# A helical minibinder on a Sphingomonas diguanylate cyclase

## The starting interface

The starting design was a 94-residue helical minibinder lying against a diguanylate cyclase from Sphingomonas, possibly a single domain of that enzyme. All structures and binding effects described here were computed, not measured in a laboratory.

Target sequence: MKPAEPLALNHSWPLFERGQHFDLGRLDAPDVSYAEVDDEWLAARGIGRWHCDLSTLRLSWSTGVYNLFDWRRDQMPERLAVLPLYQSESLSAVERLRSYAIRHRRGFTIDAGLRMAGNQRWMRVIGVPVCENKRVVALQGWKIDVTAEYR

Starting binder: HPRPMPESLREELLEELRRYMELLERAAREAFPDNPEIVEYFEEFLRPILRLFEQDAEDEEEFRRYIREFRRIANADPGTRRRFFEQLRDNVFP

The predicted pose of the binder on its target:
Amino acid sequence: MKPAEPLALNHSWPLFERGQHFDLGRLDAPDVSYAEVDDEWLAARGIGRWHCDLSTLRLSWSTGVYNLFDWRRDQMPERLAVLPLYQSESLSAVERLRSYAIRHRRGFTIDAGLRMAGNQRWMRVIGVPVCENKRVVALQGWKIDVTAEYR
Amino acid sequence: HPRPMPESLREELLEELRRYMELLERAAREAFPDNPEIVEYFEEFLRPILRLFEQDAEDEEEFRRYIREFRRIANADPGTRRRFFEQLRDNVFP
């Protein structure tokens, strides 16, 4: 089902459910080896990691996210430059869900349409707030190419 | 549950956002006089973001986060602004 607008309760989840929503190497596991599930292995499967610092608004992407957006690897993305690649309805839904997740300290999962040259692409965004003293200081998670699920 | 934003404050924040968007549009024209489509893409692809602020945003903190994003780029040094516009040229315009 394609989201037309934010479905906050249906697309967000409490942080204690984090392990249920994505278990391909935990983002907050400090000692987990990623030798078998590192960025290149993930990218070959259409999966990338992302992090957004809410103080600086700096994005950090793994290879799989660069591939999702067809983004030049020599350019560290500016968030505002990436947003135009979203289909309009998807952008509205994702941004409202992102704000809800920050305000309520919840994880979120939503599929977003991307306007890519040639073909429609679908991206599943899984995001988890990083909290310090009950304040969200960053968002991080996974972006997955799910275009095949929409054929 | 966040408190609804007063309408006068909302209009003030929208006006501030529009000012930063105008600054960025002028900077794009100055930096890329031979690429008029970058200005058109800037306007076309930022319109959904502006519409989000005008119609849907209810949270003052959310509004201020978006203003801070635009302000950072608009007030950045020329090199930082150039890199931002190069990203639009290289990754958004096929």

Binder helix 2 rested on the target's P84, E95 and R96. Helix 3 crossed target L57 and L80 and formed salt bridges with E78 and R79, while helix 4 followed the target loop from W71 to E78. Each step mutated the template, meaning the best binder so far.

## Helix 2 and its neighbours

Step 1 was Q55→E/D56→I. Q55 had no steady partner, and D56 only grazed target S92 and R96. In predicted binding, the pair was an improvement, and it became the template. E55 formed a salt bridge with target R96, and I56 packed against E95 and R96. Both probably suited this patch, since arginine offers a charged tip and a nonpolar stem, but neither was tested alone.

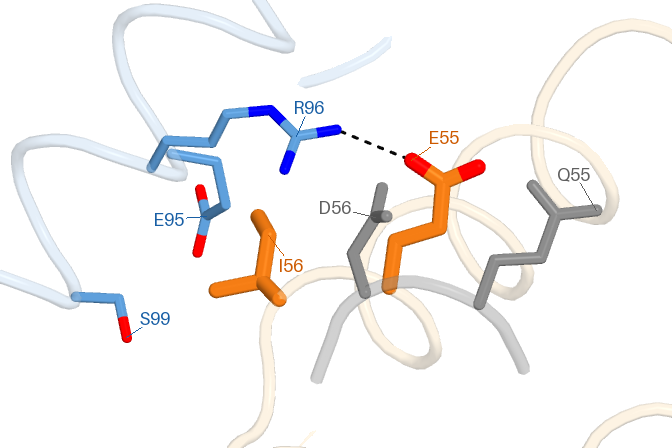
Q55→E/D56→I by target E95, R96 and S99, with the old binder laid onto the new pose (old side chains gray, new orange, target blue). Each close-up shows one of several predicted models, with close polar atoms joined by dashes; the text follows the consensus of the predictions, so the two can differ.

Step 2 was E61→D/F84→L. E61 had paired with target R135, and F84 had covered E78, L80 and A81. Carrying these mutations, the binder was predicted to bind worse than the template. D61 lost the salt bridge and L84 no longer touched target E78, so both side chains may have been too short.

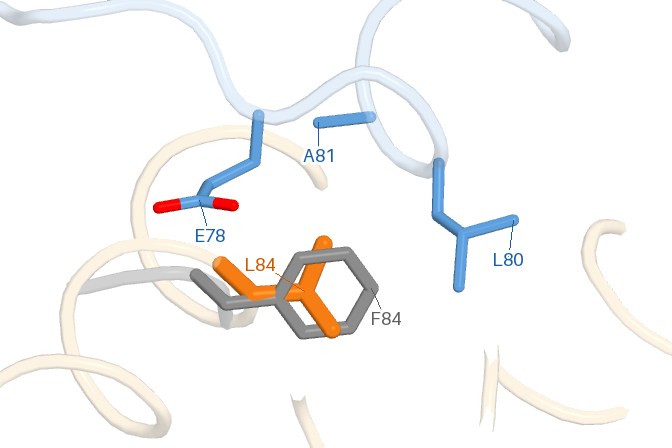
F84→L beside target E78, L80 and A81.

Step 3 was L46→I/R65→V. L46 had brushed target L80, and R65 had leaned on I102. The modelled interface was plausibly less stable. I46 remained marginal, V65 found no steady partner, and binder Y66 lost its hydrogen bond to target E95. Both new residues branch close to the backbone, which helices tend to disfavor.

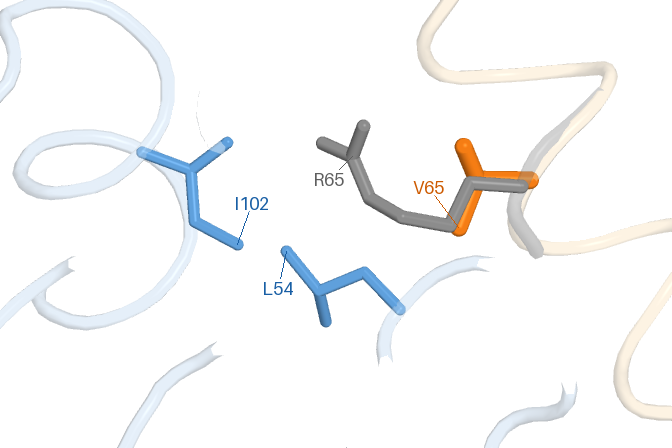
R65→V near target L54 and I102.

## Facing the target's E95–R103 helix

Step 4 was E55→P/Y66→W, replacing the partner of target R96 and a tyrosine hydrogen-bonded to target E95. For this variant, predicted binding deteriorated. W66 packed on target L83 and E95 without the hydrogen bond. P55 lost the salt bridge and, lacking a backbone NH, may also have disturbed helix 2.

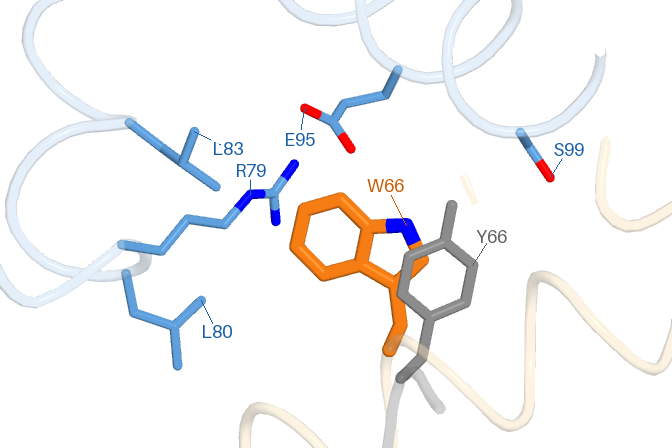
Y66→W among target R79, L80, L83, E95 and S99.

Step 5 was Y66→R/D90→E, changing that tyrosine and an aspartate paired with target R72. In computed binding, this was a step backward. E90 kept its salt bridge and hydrogen-bonded to target Q75. R66 bonded to target E95 and S99 but brought positive charge near R79 and R98. That repulsion, and binder F53 leaving target L80, may have outweighed the new bonds.

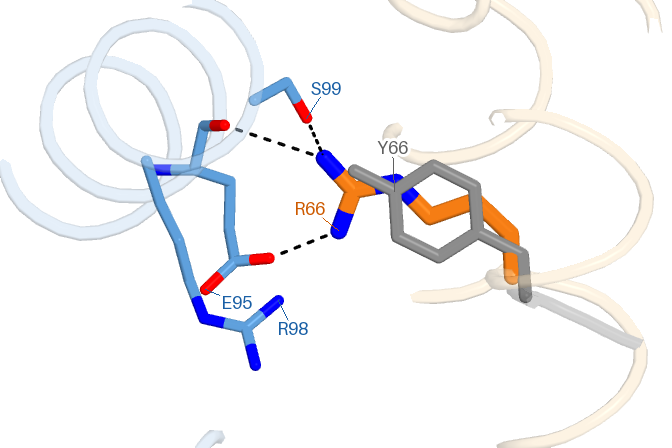
Y66→R near target E95, R98 and S99.

## Helix 4 and the target's W71 loop

Step 6 was E62→K/N91→Y. E62 had paired with target R103, while N91 had packed on W71 and hydrogen-bonded to Q75. With these mutations, the binder was expected to bind far worse. It could not be placed reliably, leaving no contacts to interpret. Charge reversal beside an arginine and crowding by the tyrosine were both possible causes.

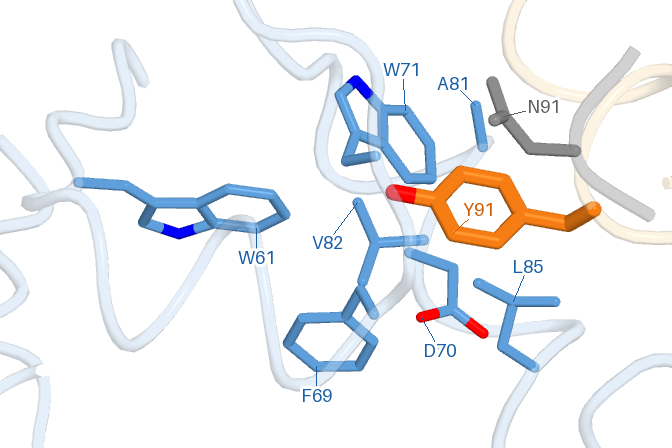
N91→Y laid onto the earlier design's pose, with target W61, F69, D70, W71, A81, V82 and L85.

Step 7 was F84→Y/N91→H, altering the ring over target E78, L80 and A81 and the asparagine beside W71 and Q75. The predicted interface was plausibly as stable as before, and the template stayed. Y84 kept the same partners. H91 packed on target W71 and R72 and still hydrogen-bonded to Q75, suggesting that a small polar ring could stand in for the amide.

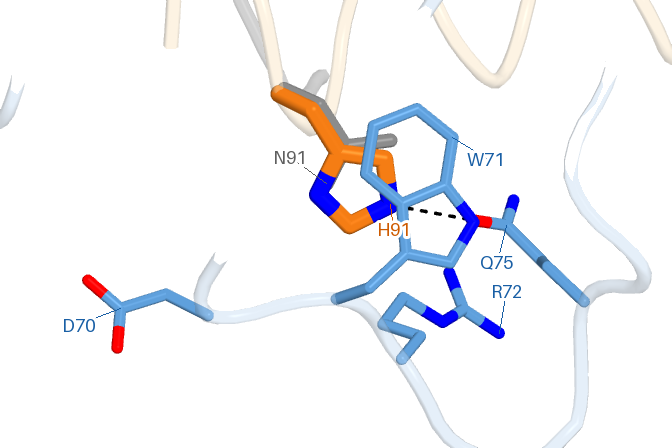
N91→H beside target D70, W71, R72 and Q75.

## Along the target's L57 and L80

Step 8 was R68→L/L88→V. R68 had hydrogen-bonded to the backbone of target L54, and L88 had rested on A81. Binding probably improved, according to the prediction, and both mutations entered the template. L68 packed on target T56 and L57, binder R65 also settled on L57, and V88 kept its contact with A81. Better nonpolar coverage around target L57 was a likely reason, although the two mutations were never separated.

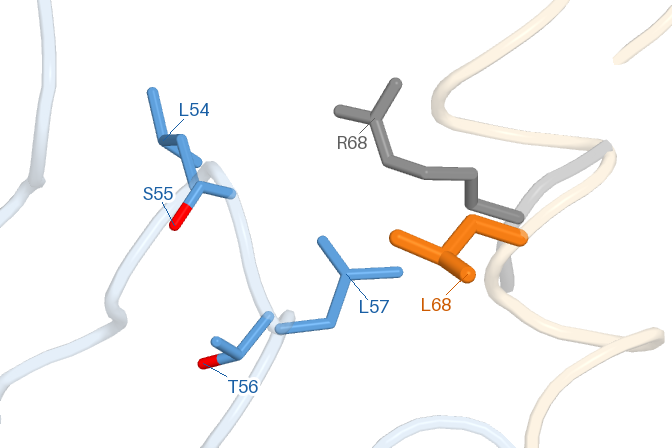
R68→L beside target L54, S55, T56 and L57.

Step 9 was L52→N/F84→Y. L52 had packed on target L91, S92 and E95, and F84 on E78 and L80. In predicted binding, the pair was a setback. Y84 hydrogen-bonded to the backbone of target L80, while N52 gave up the leucine's partners for R96. Because Y84 had been tolerated in step 7, the lost packing at position 52 was the likelier cause.

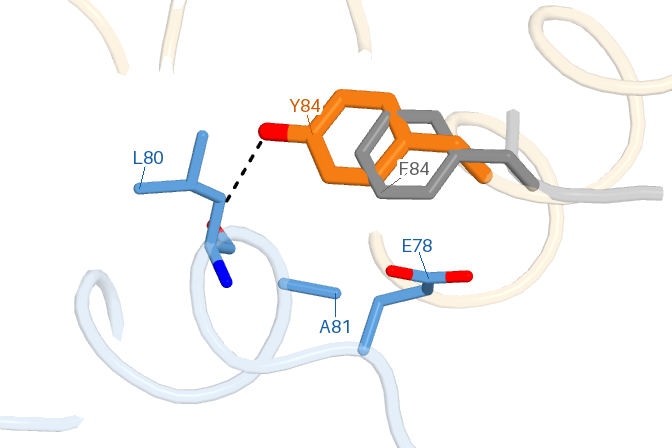
F84→Y beside target E78, L80 and A81.

## Helix 3 and the loop before it

Step 10 was E58→L/E69→V. The glutamates had formed salt bridges with target R103 and R79 respectively, and E69 had also packed on L57 and L80. Carrying the pair, the binder bound far worse in the prediction. L58 only skimmed target S99, and V69 kept the two leucine contacts but lost R79. Leaving two target arginines without these partners was probably costly.

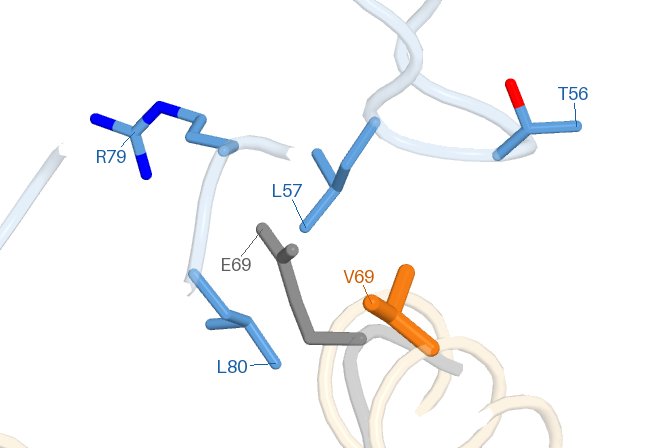
E69→V among target T56, L57, R79 and L80.

Step 11 was R65→L/D90→A. R65 had lain on target L54 and L57, and D90 had bonded to R72 and Q75. The modelled interface was plausibly about as stable, so the template was kept. L65 still touched target L54, while A90 hardly reached its neighbours. The salt bridge at position 90 therefore seemed dispensable, unless L65 compensated for it.

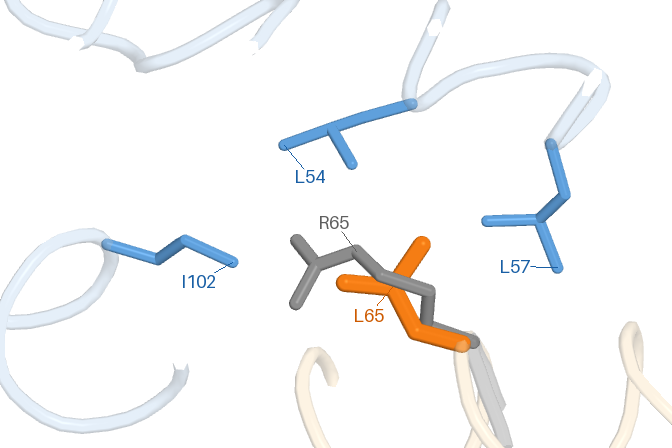
R65→L near target L54, L57 and I102.

Step 12 was E58→L/I73→G, replacing a partner of target R103 and an isoleucine in faint contact with E78 and L80. For this variant, computed binding deteriorated sharply. L58 again lost the salt bridge, G73 made no steady contact, and several helix 2 contacts disappeared. The repeat pointed toward E58, but glycine could also have weakened helix 3.

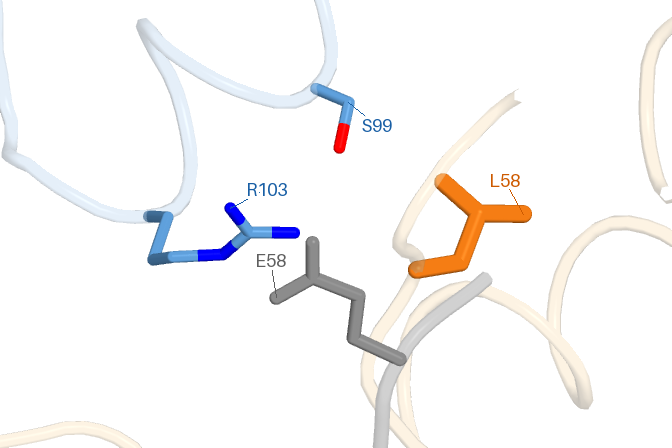
E58→L near target S99 and R103.

Step 13 was L68→F/E69→Q. L68 had covered target T56 and L57, and E69 had paired with R79. In predicted binding, this was a large step backward. F68 kept the same partners, and Q69 retained its leucine contacts but offered target R79 only a hydrogen bond. Together with step 10, this suggested that the charge at position 69 mattered, although the bulkier F68 may have contributed.

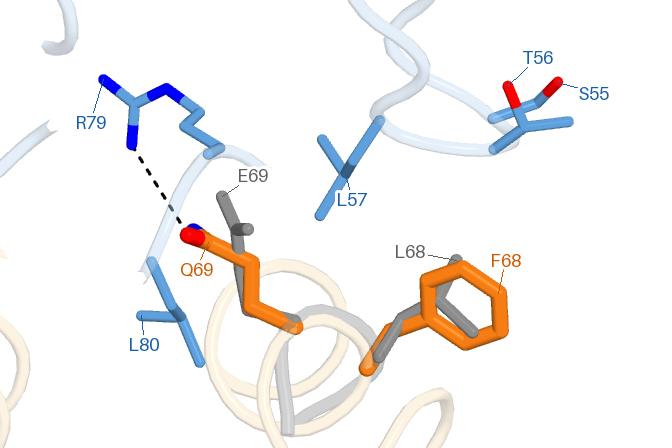
L68→F/E69→Q beside target S55, T56, L57, R79 and L80.

## Polar and aromatic contacts across the helices

Step 14 was Y66→Q/Q87→L. Y66 had hydrogen-bonded to target E95 and S99, and Q87 to the backbone of M76 and E78. With these mutations, the binder was expected to bind worse. Q66 had no steady partner, and L87 kept some packing but could not make the backbone bonds. Either loss could have explained the decline.

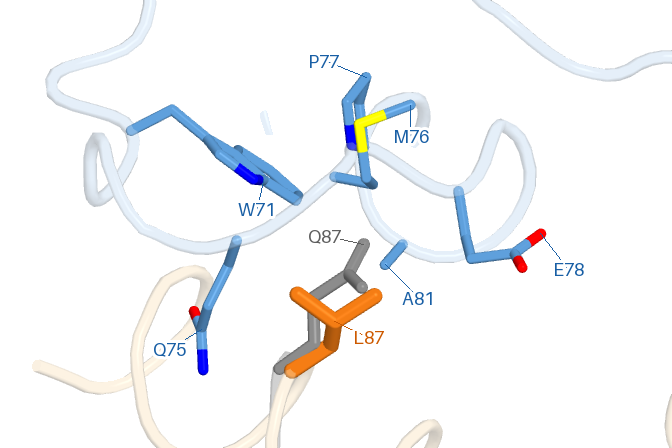
Q87→L against target W71, Q75, M76, P77, E78 and A81.

Step 15 was F45→L/R65→Y. F45 had touched target P84 and R115, and R65 had touched L54 and L57. The computed interface was plausibly no more or less stable, and the template stood. L45 kept target P84 and Y65 kept L57. Position 65 seemed to accept varied side chains that reached the target, which the valine in step 3 had not.

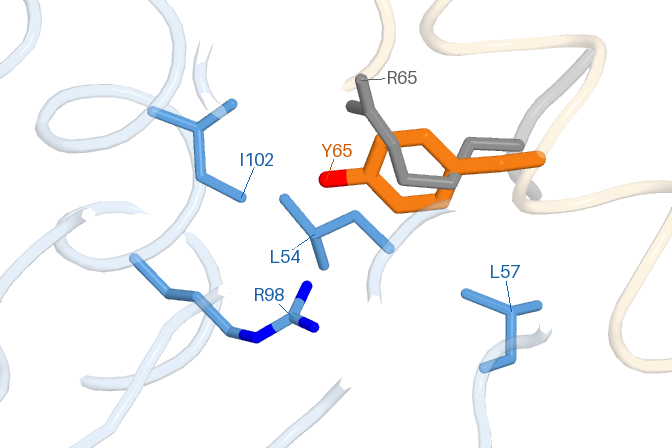
R65→Y near target L54, L57, R98 and I102.

Step 16 was L52→F/E55→D. L52 had sat on target L91, S92 and E95, and E55 had paired with R96. For this variant, predicted binding deteriorated greatly. F52 shifted to target R96, D55 lost the salt bridge, and binder I49 and F53 lost packing. The ring was perhaps too bulky and the aspartate too short.

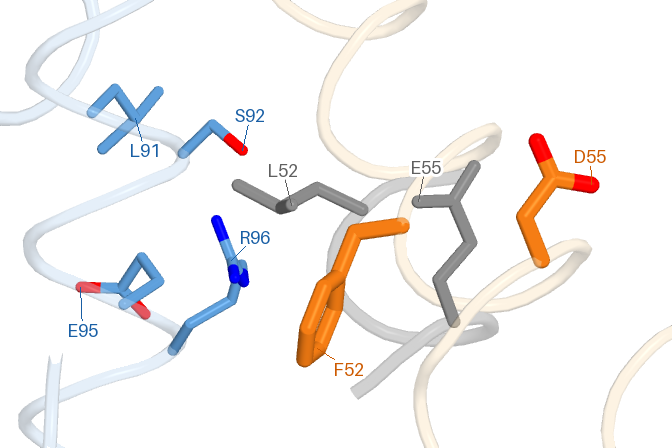
L52→F/E55→D near target L91, S92, E95 and R96.

## What this target wants from a binder

The best design was the step 8 template, carrying Q55→E/D56→I/R68→L/L88→V. It was predicted to bind far better than the start, with a confidently modelled interface.

Final binder: HPRPMPESLREELLEELRRYMELLERAAREAFPDNPEIVEYFEEFLRPILRLFEEIAEDEEEFRRYILEFRRIANADPGTRRRFFEQVRDNVFP

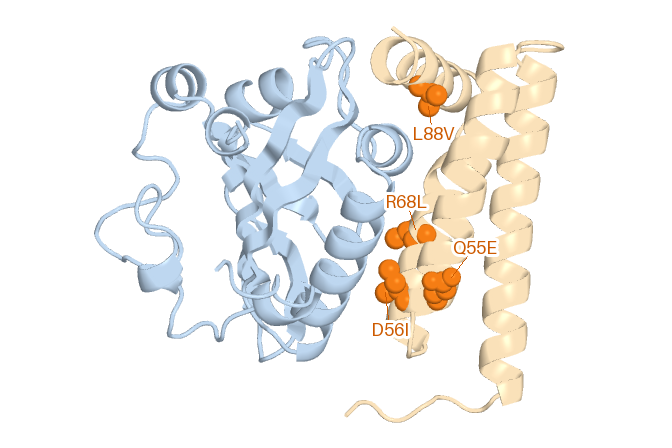
The whole final complex, with the target pale blue, the binder pale orange and side chains that differ from the start as orange spheres.

The predictions favored a nonpolar centre flanked by acidic side chains. Binder L46, I49, L52, F53 and F70 covered the patch formed by target L80, L83, P84 and L91. I56 lay on target E95 and R96, and L68 on T56 and L57. Around them, glutamates met the target's arginines: E55 with R96, E58 and E62 with R103, E61 with R135, and E69 with R79. The case was strongest for E58 and E69, though mutations always came in pairs.

The predictions also favored binder leucine at 52, tyrosine at 66 for target E95, and glutamine at 87 for the target's loop backbone. They tolerated leucine at 45, leucine or tyrosine at 65, tyrosine at 84, alanine at 90 and histidine at 91. They argued against shortening, neutralizing or reversing those glutamates, adding positive charge at 66, and placing proline or glycine within the binding helices.